Client: Which surface of the target does this antibody Fv cover?

Consultant: It covers a helical stretch and the neighbouring strands of an ABM domain-containing protein from Eubacteriales. All structures here are modelled, and the effects on binding are estimates that no experiment has tested.

Client: These are the starting sequences, numbered sequentially along each chain rather than by an antibody scheme.

Target: MLTWNVTYHTKPGQRTAFYEALTQLGVRENSLQEEGSVKYDYYFDAQDPNALLLVETWTEPALQEAHCQTELFARLQVLKVKYCADVTIDKFNY

Starting design: VH: EVQLVQSGAEVKKPGSSVKVSCKASGYKFTSHYLSWVRQAPGQGLEWMGEIYPRRGNTYYAQKFQGRVTITADESTSTAYMELSSLRSEDTAVYYCARVSSFWYTGVLYWGQGTLVTVSS VL: NFMLTQPHSVSESPGKTVTISCTRSSGYIESDLVQWYQQRPGSAPTTVIYRFDERPSGVPDRFSGSIDSSSNSASLTISGLKTEDEADYYCQSKNLSMDIAVFGGGTKLTVL

Here is the predicted structure of the unmutated complex.
Amino acid sequence: MLTWNVTYHTKPGQRTAFYEALTQLGVRENSLQEEGSVKYDYYFDAQDPNALLLVETWTEPALQEAHCQTELFARLQVLKVKYCADVTIDKFNY
Amino acid sequence: EVQLVQSGAEVKKPGSSVKVSCKASGYKFTSHYLSWVRQAPGQGLEWMGEIYPRRGNTYYAQKFQGRVTITADESTSTAYMELSSLRSEDTAVYYCARVSSFWYTGVLYWGQGTLVTVSS
Amino acid sequence: NFMLTQPHSVSESPGKTVTISCTRSSGYIESDLVQWYQQRPGSAPTTVIYRFDERPSGVPDRFSGSIDSSSNSASLTISGLKTEDEADYYCQSKNLSMDIAVFGGGTKLTVL
Repeated sequence: MLTWNVTYHTKPGQRTAFYEALTQLGVRENSLQEEGSVKYDYYFDAQDPNALLLVETWTEPALQEAHCQTELFARLQVLKVKYCADVTIDKFNY
Repeated sequence: EVQLVQSGAEVKKPGSSVKVSCKASGYKFTSHYLSWVRQAPGQGLEWMGEIYPRRGNTYYAQKFQGRVTITADESTSTAYMELSSLRSEDTAVYYCARVSSFWYTGVLYWGQGTLVTVSS
Repeated sequence: NFMLTQPHSVSESPGKTVTISCTRSSGYIESDLVQWYQQRPGSAPTTVIYRFDERPSGVPDRFSGSIDSSSNSASLTISGLKTEDEADYYCQSKNLSMDIAVFGGGTKLTVL
């Protein structure tokens, strides 16, 4: 099992626009259809209005690697550059 | 001001080892990956590996697996790269480099380089 | 894993514009951020572009970066060429899943 806690540090005032762009691209729905996807959920930070958390869980590390090679992931990277000042990732294997 | 200051040039014989140091200042040493990149005379940049100093996690290019060891000393804010079983083709300038961001950026700060010459 | 391919050399006259390509062999150019380094003879490299198209402080705006999905490539564009721009240029990307850095072979820019 692999879980990534991905924190998107959006540009000021851009969190909602970023989340709407992710929704329009269908990132969550399409990622959940991939082999080994267990969880792919977004959370708004209660204290920081420019922070968006993604919790993604995969059955095997290799299947998360395959996710990072998809066209969907490539389009997601473009959205990160447009809306985010930084992205941080905490990786957990269990 | 971020600074990476490397140890001086070395002349080595084939079959020996070299250990190059990189003293970091101007940032939190434990919070950033530090990479080692080499450049043979007239050649391009070649990534060797990197370390995350707080946890000691290391990643090596396949070409150097088994010959390179990258370490860090948090108390002195110094990283080390040791290359063993030296050959003449290991003659190069060796750079340490601080990765700007863990996931999405490359190097923003480069050390001055250390010339290692391997000759008989 | 993927490779990054650059032309071996390019040349152009002062005041003109040059574009240096960096083609990714597999996967998508968008998947991993691209950096560009400038290396003048006898000097350590310096970063002129990161995150595909961003300039570090102190880099002139005549340096710009771009990507092109159809050719699976990144490009460094230098406008208003100056003789001081004569250098080797390297693209670099990092496979985030494997924590591996990949450099292009480098391009020698000559300003004639």

The first design combines light-chain Arg51→Met and Asp99→Asn. Arg51, in CDR-L2, hydrogen-bonds to the backbone of target Ala85, while Asp99, in CDR-L3, only grazes target Lys91. What happens?

Consultant: Predicted binding is weaker, so the start remains the incumbent. The variant cannot be placed reliably on the target. Methionine's side chain cannot donate arginine's hydrogen bond, a plausible cost, but either mutation could be responsible.

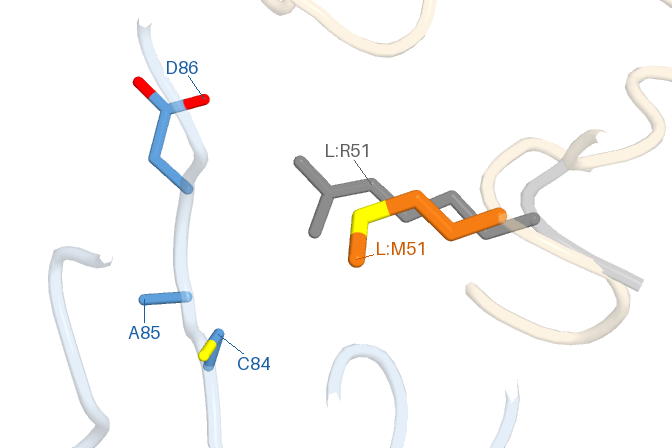
Light-chain Arg51→Met beside target Cys84, Ala85 and Asp86, with the old side chain gray, the new one orange and target residues blue. The close-ups each come from a single predicted structure, whose polar contacts are dashed; the text counts only contacts that most of the models share.

Client: What about heavy-chain Tyr104→Ile with light-chain Tyr28→Lys? Tyr104, in CDR-H3, brushes target Val87 and Ile89. Tyr28, in CDR-L1, lies against target Gln69, Thr70, Glu71 and Ala74.

Consultant: This design ranks lower, and its position on the target is uncertain. A flexible lysine may replace the broad aromatic ring poorly, though the heavy-chain mutation could also contribute.

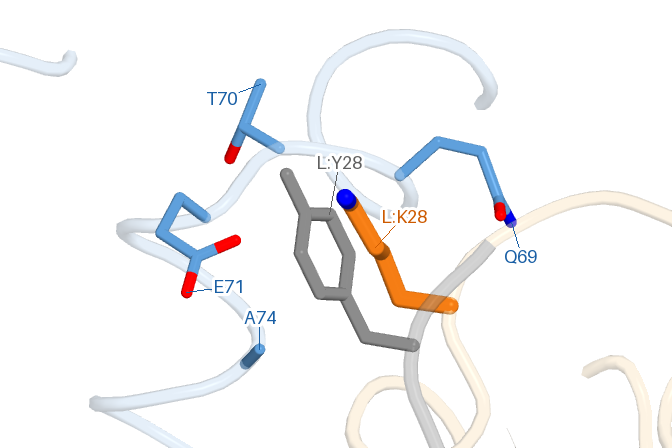
Light-chain Tyr28→Lys with target Gln69, Thr70, Glu71 and Ala74.

Client: Next come light-chain Ser31→Lys and Leu96→Lys. Ser31, in CDR-L1, hydrogen-bonds through its backbone to target Gln77, and Leu96, in CDR-L3, just reaches target Gln77 and Lys91.

Consultant: The pair is predicted to be deleterious. No dependable binding geometry emerges. Lysine might be too long at 31, or repelled by target Lys91 at 96, but this design cannot separate those possibilities.

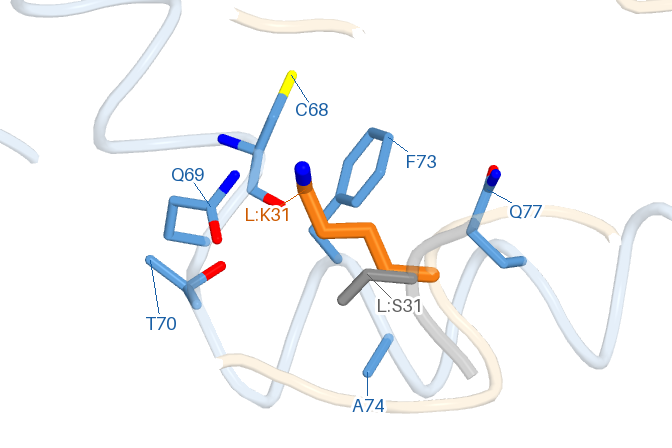
Light-chain Ser31→Lys, laid onto the incumbent's pose, near target Cys68, Phe73 and Gln77.

Client: Light-chain Glu30, in CDR-L1, rests against target Ala74 and Val78. How does Glu30→Trp fare?

Consultant: It is predicted to weaken binding, and leaves no trustworthy complex to inspect. Those helical target residues are nonpolar, but a bulky indole may be more than the site can accommodate.

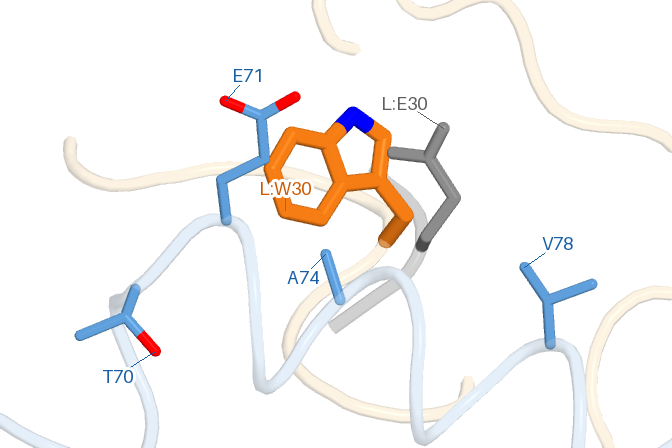
Light-chain Glu30→Trp with target Thr70, Glu71, Ala74 and Val78.

Client: And light-chain Glu30→Asp, at that same contact with target Ala74 and Val78?

Consultant: It ranks lower than the incumbent, with its placement unresolved. Aspartate keeps the charge but is a methylene shorter, which suggests that glutamate's carbon stem matters against this nonpolar patch.

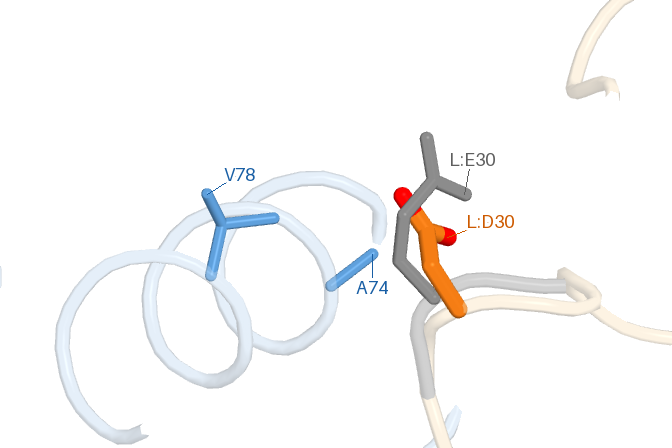
Light-chain Glu30→Asp beside target Ala74 and Val78.

Client: What does light-chain Ser31→Gln do, where the serine's backbone bonds to target Gln77?

Consultant: Predicted binding is weaker, and the contacts cannot be read with confidence. Glutamine could in principle make the same backbone bond, so I suspect its longer side chain crowds the target helix.

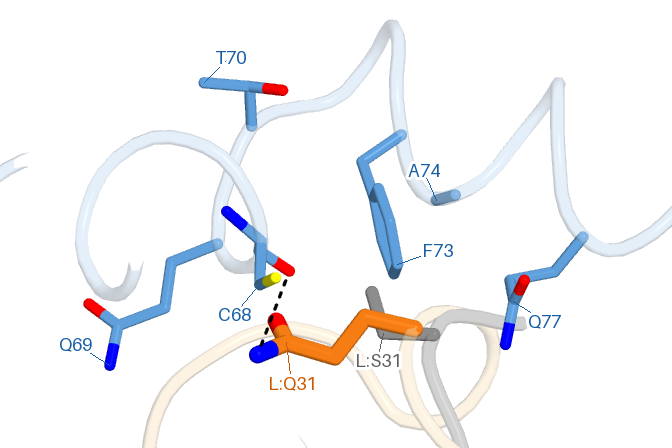
Light-chain Ser31→Gln near target Cys68, Phe73 and Gln77.

Client: Suppose the mutation is light-chain Glu30→Val, replacing the glutamate that leans on target Ala74 and Val78.

Consultant: That is predicted to be neutral, so the incumbent keeps glutamate. Valine holds the contact with target Ala74 but loses Val78, while light-chain Ser31 gains a hydrogen bond to the backbone of target Cys68. The charge therefore looks dispensable. Valine and glutamate may both offer a moderate carbon surface, where aspartate offers too little and tryptophan too much.

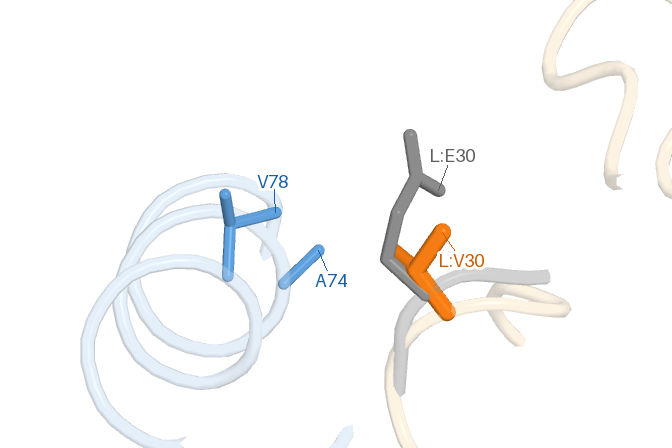
Light-chain Glu30→Val beside target Ala74 and Val78.

Client: Light-chain Ser31→Glu puts an acid on the residue whose backbone meets target Gln77. What is the prediction?

Consultant: The mutation is predicted to be deleterious, and the Fv finds no convincing fit. Since uncharged glutamine fares similarly, size seems a likelier cause than charge.

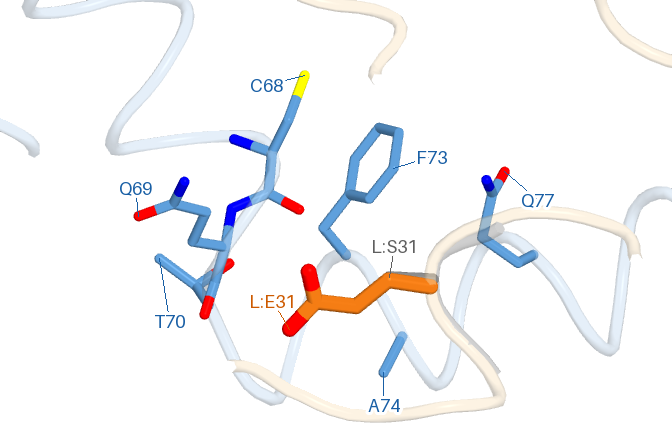
Light-chain Ser31→Glu near target Cys68, Phe73 and Gln77.

Client: In CDR-L3, light-chain Ser97 sits against target Glu65. How about Ser97→Leu?

Consultant: That design ranks lower. Its docking is too uncertain to describe, but leucine brings greasy bulk beside a charged residue and removes a hydroxyl, and either could be unfavorable.

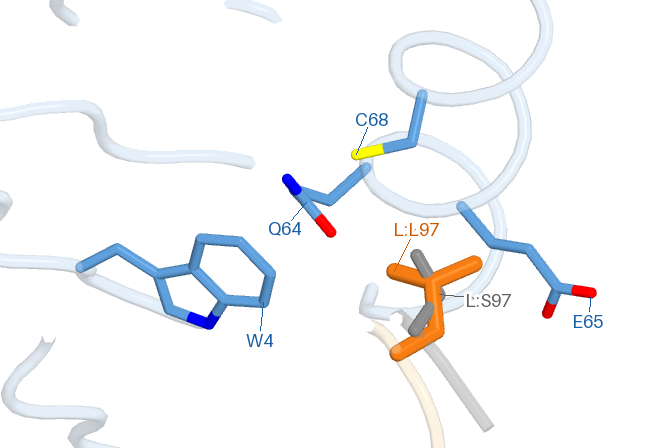
Light-chain Ser97→Leu with target Trp4, Gln64, Glu65 and Cys68.

Client: What follows from light-chain Ser31→His, placing a ring beside the backbone bond to target Gln77?

Consultant: Histidine is predicted to weaken binding. There is no reliable arrangement to examine, though the ring plausibly needs more room than the helix leaves.

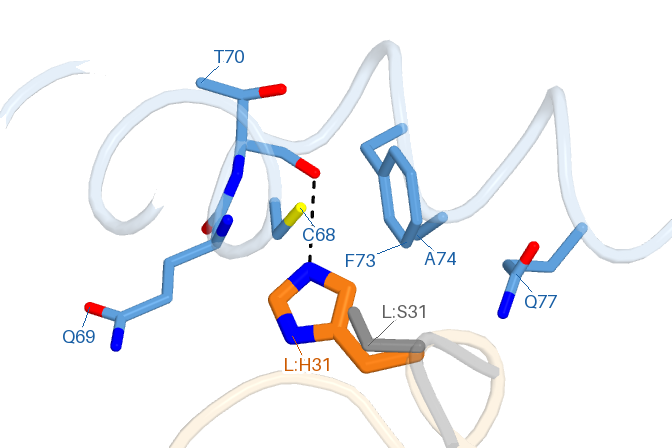
Light-chain Ser31→His near target Cys68, Phe73 and Gln77.

Client: And light-chain Ser31→Arg, again at the serine bonded to target Gln77?

Consultant: Predicted binding is weaker, with no well-defined complex. Acidic, basic, amide and aromatic replacements all rank below serine, and all are larger, so limited space is the simplest inference.

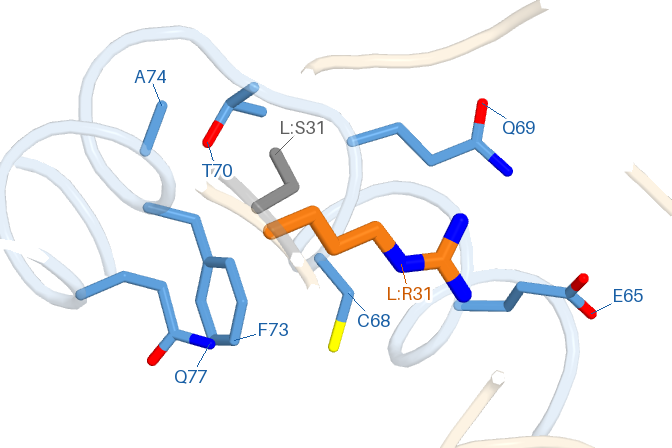
Light-chain Ser31→Arg near target Glu65, Cys68, Phe73 and Gln77.

Client: Another design pairs light-chain Leu96→Ile and Met98→Arg in CDR-L3. Leu96 skims target Gln77 and Lys91, and Met98 has no consistent partner on the target.

Consultant: Predicted binding is far stronger, and this becomes the incumbent, carrying both mutations forward. Ile96 nestles against target Trp4 and Ile89, and its backbone hydrogen-bonds to target Lys91. Arg98 lies along target Glu65 and forms a salt bridge with it. Isoleucine's branching probably suits the nonpolar strand surface, while arginine complements the acid on the helix. Neither mutation appears alone, so the credit stays with the pair.

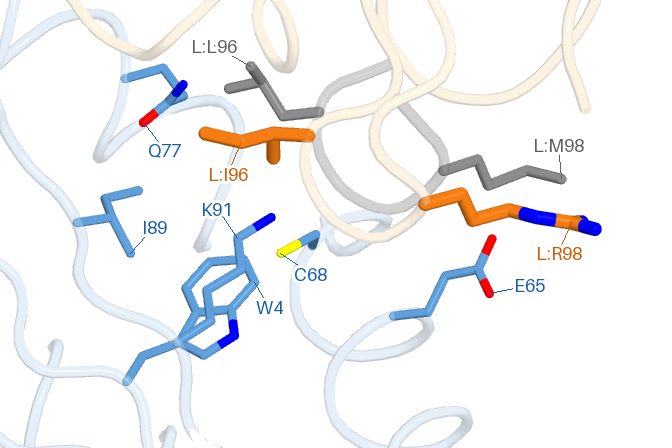
Light-chain Leu96→Ile and Met98→Arg with target Trp4, Glu65, Ile89 and Lys91.

Client: Heavy-chain Thr105, in CDR-H3, makes no lasting contact with the target. What does Thr105→Phe do?

Consultant: The modelled interface improves greatly, and Phe105 joins the incumbent. It makes no lasting contact either. Elsewhere, heavy-chain Trp103 now meets target Asp86, and light-chain Leu33 meets target Val81. However, heavy-chain Arg55 loses a salt bridge with target Asp90, and light-chain Arg51 comes near the similarly charged target Lys11. These mixed changes do not explain so large a gain. Phenylalanine may brace the loop, but that is conjecture.

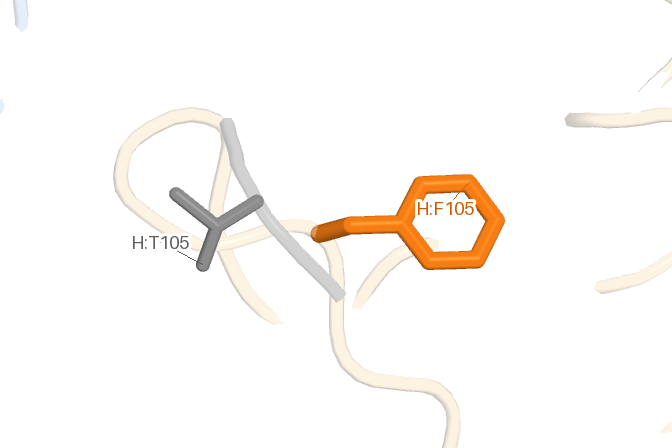
Heavy-chain Thr105→Phe, with no target residue close enough to be drawn.

Client: In the same loop, heavy-chain Phe102 has only a glancing contact with target Lys91. How does Phe102→Gln compare?

Consultant: It is predicted to be beneficial and is carried into the incumbent. Gln102 rests on target Ile89 and hydrogen-bonds to its backbone, while heavy-chain Trp103 gains contact with target Val81. The likely advantage is that an amide can pair with a strand's exposed backbone, which a phenyl ring cannot.

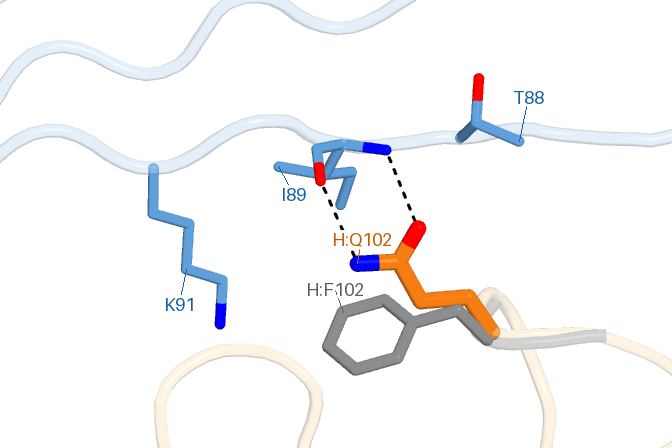
Heavy-chain Phe102→Gln with target Thr88, Ile89 and Lys91.

Client: What about light-chain Tyr28→Thr, replacing the ring that spans target Gln69, Thr70, Glu71 and Ala74?

Consultant: Predicted binding is about unchanged, and the incumbent keeps tyrosine. Threonine merely brushes target Gln69, but hydrogen bonds appear elsewhere: light-chain Ser31 to the backbone of target Cys68, light-chain Asn95 to target Glu65, and the backbone of light-chain Ser97 to target Lys91. They may offset the lost packing, so a residue with broad contacts can still be replaceable.

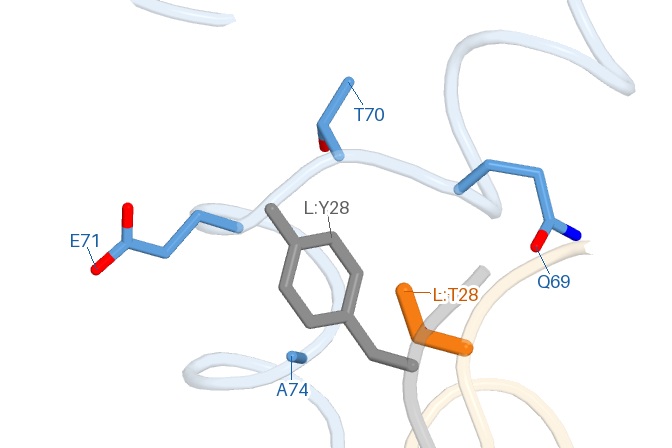
Light-chain Tyr28→Thr with target Gln69, Thr70, Glu71 and Ala74.

Client: Now take light-chain Ile96→Val with Arg98→Tyr. Ile96 touches target Trp4 and Ile89 and bonds through its backbone to target Lys91, while Arg98 forms the salt bridge with target Glu65.

Consultant: The modelled interface deteriorates sharply, and neither mutation is kept. Val96 touches target Cys68 in place of isoleucine's partners, and Tyr98 offers target Glu65 only a hydrogen bond. Lost nonpolar packing and lost charge pairing are both plausible causes, in unknown proportions.

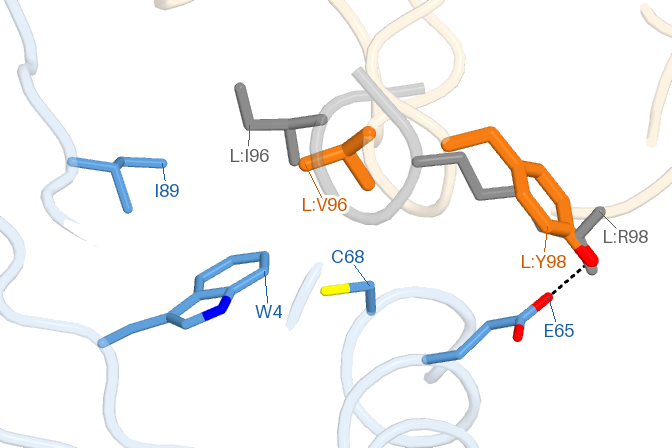
Light-chain Ile96→Val and Arg98→Tyr with target Trp4, Glu65, Cys68 and Ile89.

Client: And light-chain Arg51→Lys with Arg98→Trp? Arg51 sits near target Lys11 and hydrogen-bonds to the backbones of target Val81, Cys84 and Ala85. Arg98 pairs with target Glu65.

Consultant: This ranks far lower, leaving the incumbent in place. Lys51 scarcely reaches target Cys84 and Ala85. Trp98 lies against target Glu65 and hydrogen-bonds to it, without a salt bridge. Lysine keeps the charge but probably cannot reproduce arginine's fan of hydrogen bonds, although the loss cannot be assigned to either mutation alone.

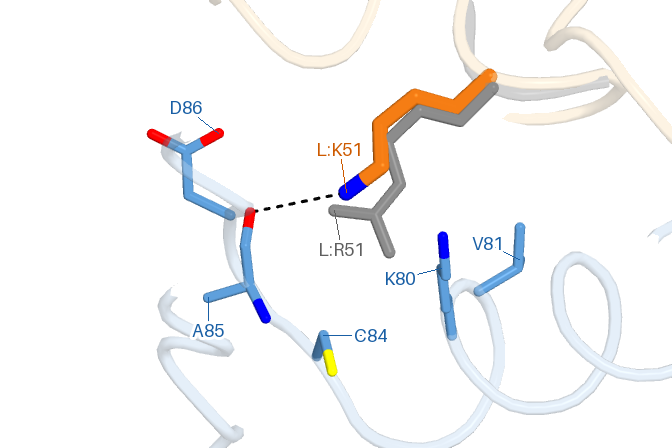
Light-chain Arg51→Lys with target Val81, Cys84 and Ala85.

Client: Heavy-chain Trp103, in CDR-H3, covers target Lys80, Val81, Asp86 and Val87. What does Trp103→Leu give?

Consultant: It is predicted to weaken binding greatly, so tryptophan stays. Leucine contacts target Lys80, Val87 and Ile89, with a backbone-to-backbone hydrogen bond to Val87, but gives up Val81 and Asp86. Heavy-chain Gln102 and light-chain Ile96 both lose their packing against target Ile89, and light-chain Arg51 is no longer near target Lys11. The broad indole probably bridges helix and strand while keeping its neighbours seated.

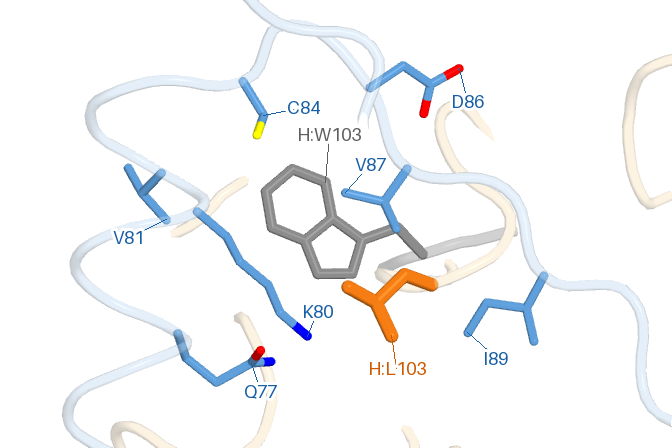
Heavy-chain Trp103→Leu with target Lys80, Val81, Asp86, Val87 and Ile89.

Client: Which design is best overall?

Consultant: The one with light-chain Leu96→Ile and Met98→Arg plus heavy-chain Thr105→Phe and Phe102→Gln. It ranks far higher than the start, and its interface is confidently predicted.

Final design: VH: EVQLVQSGAEVKKPGSSVKVSCKASGYKFTSHYLSWVRQAPGQGLEWMGEIYPRRGNTYYAQKFQGRVTITADESTSTAYMELSSLRSEDTAVYYCARVSSQWYFGVLYWGQGTLVTVSS VL: NFMLTQPHSVSESPGKTVTISCTRSSGYIESDLVQWYQQRPGSAPTTVIYRFDERPSGVPDRFSGSIDSSSNSASLTISGLKTEDEADYYCQSKNISRDIAVFGGGTKLTVL

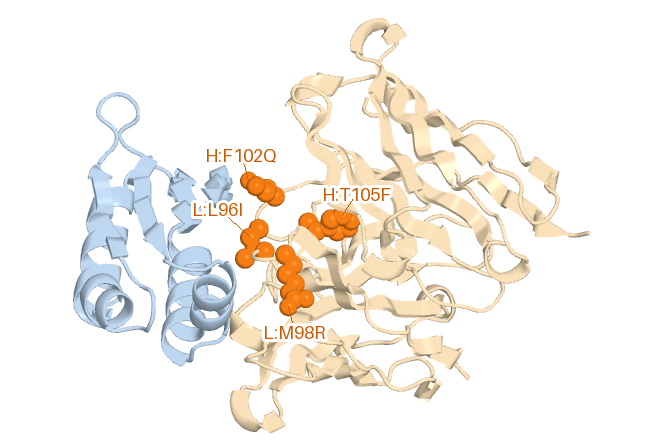
The whole final complex, with the target pale blue, the binder pale orange and side chains that differ from the start as orange spheres.

Client: So what does this target want from a binder?

Consultant: In the heavy chain, the predictions favor a broad aromatic at 103, spanning helix and strand, and an amide at 102 that reaches the backbone of target Ile89. They also favor phenylalanine at 105, apparently for indirect reasons.

In the light chain, they favor isoleucine at 96 against target Trp4 and Ile89, together with arginine at 98 opposite target Glu65. Arginine at 51 suits the target backbone around Ala85, though the evidence for all three positions comes from paired mutations. Light-chain 31 and 97 do best as small serines. There is more freedom at light-chain 30, which accepts glutamate or valine, and at light-chain 28, where threonine can stand in for tyrosine in the final design.

The predictions argue against larger residues at light-chain 31, leucine at light-chain 97 or heavy-chain 103, and aspartate or tryptophan at light-chain 30. They also counsel care with conservative swaps, since keeping a side chain's charge does not preserve its reach.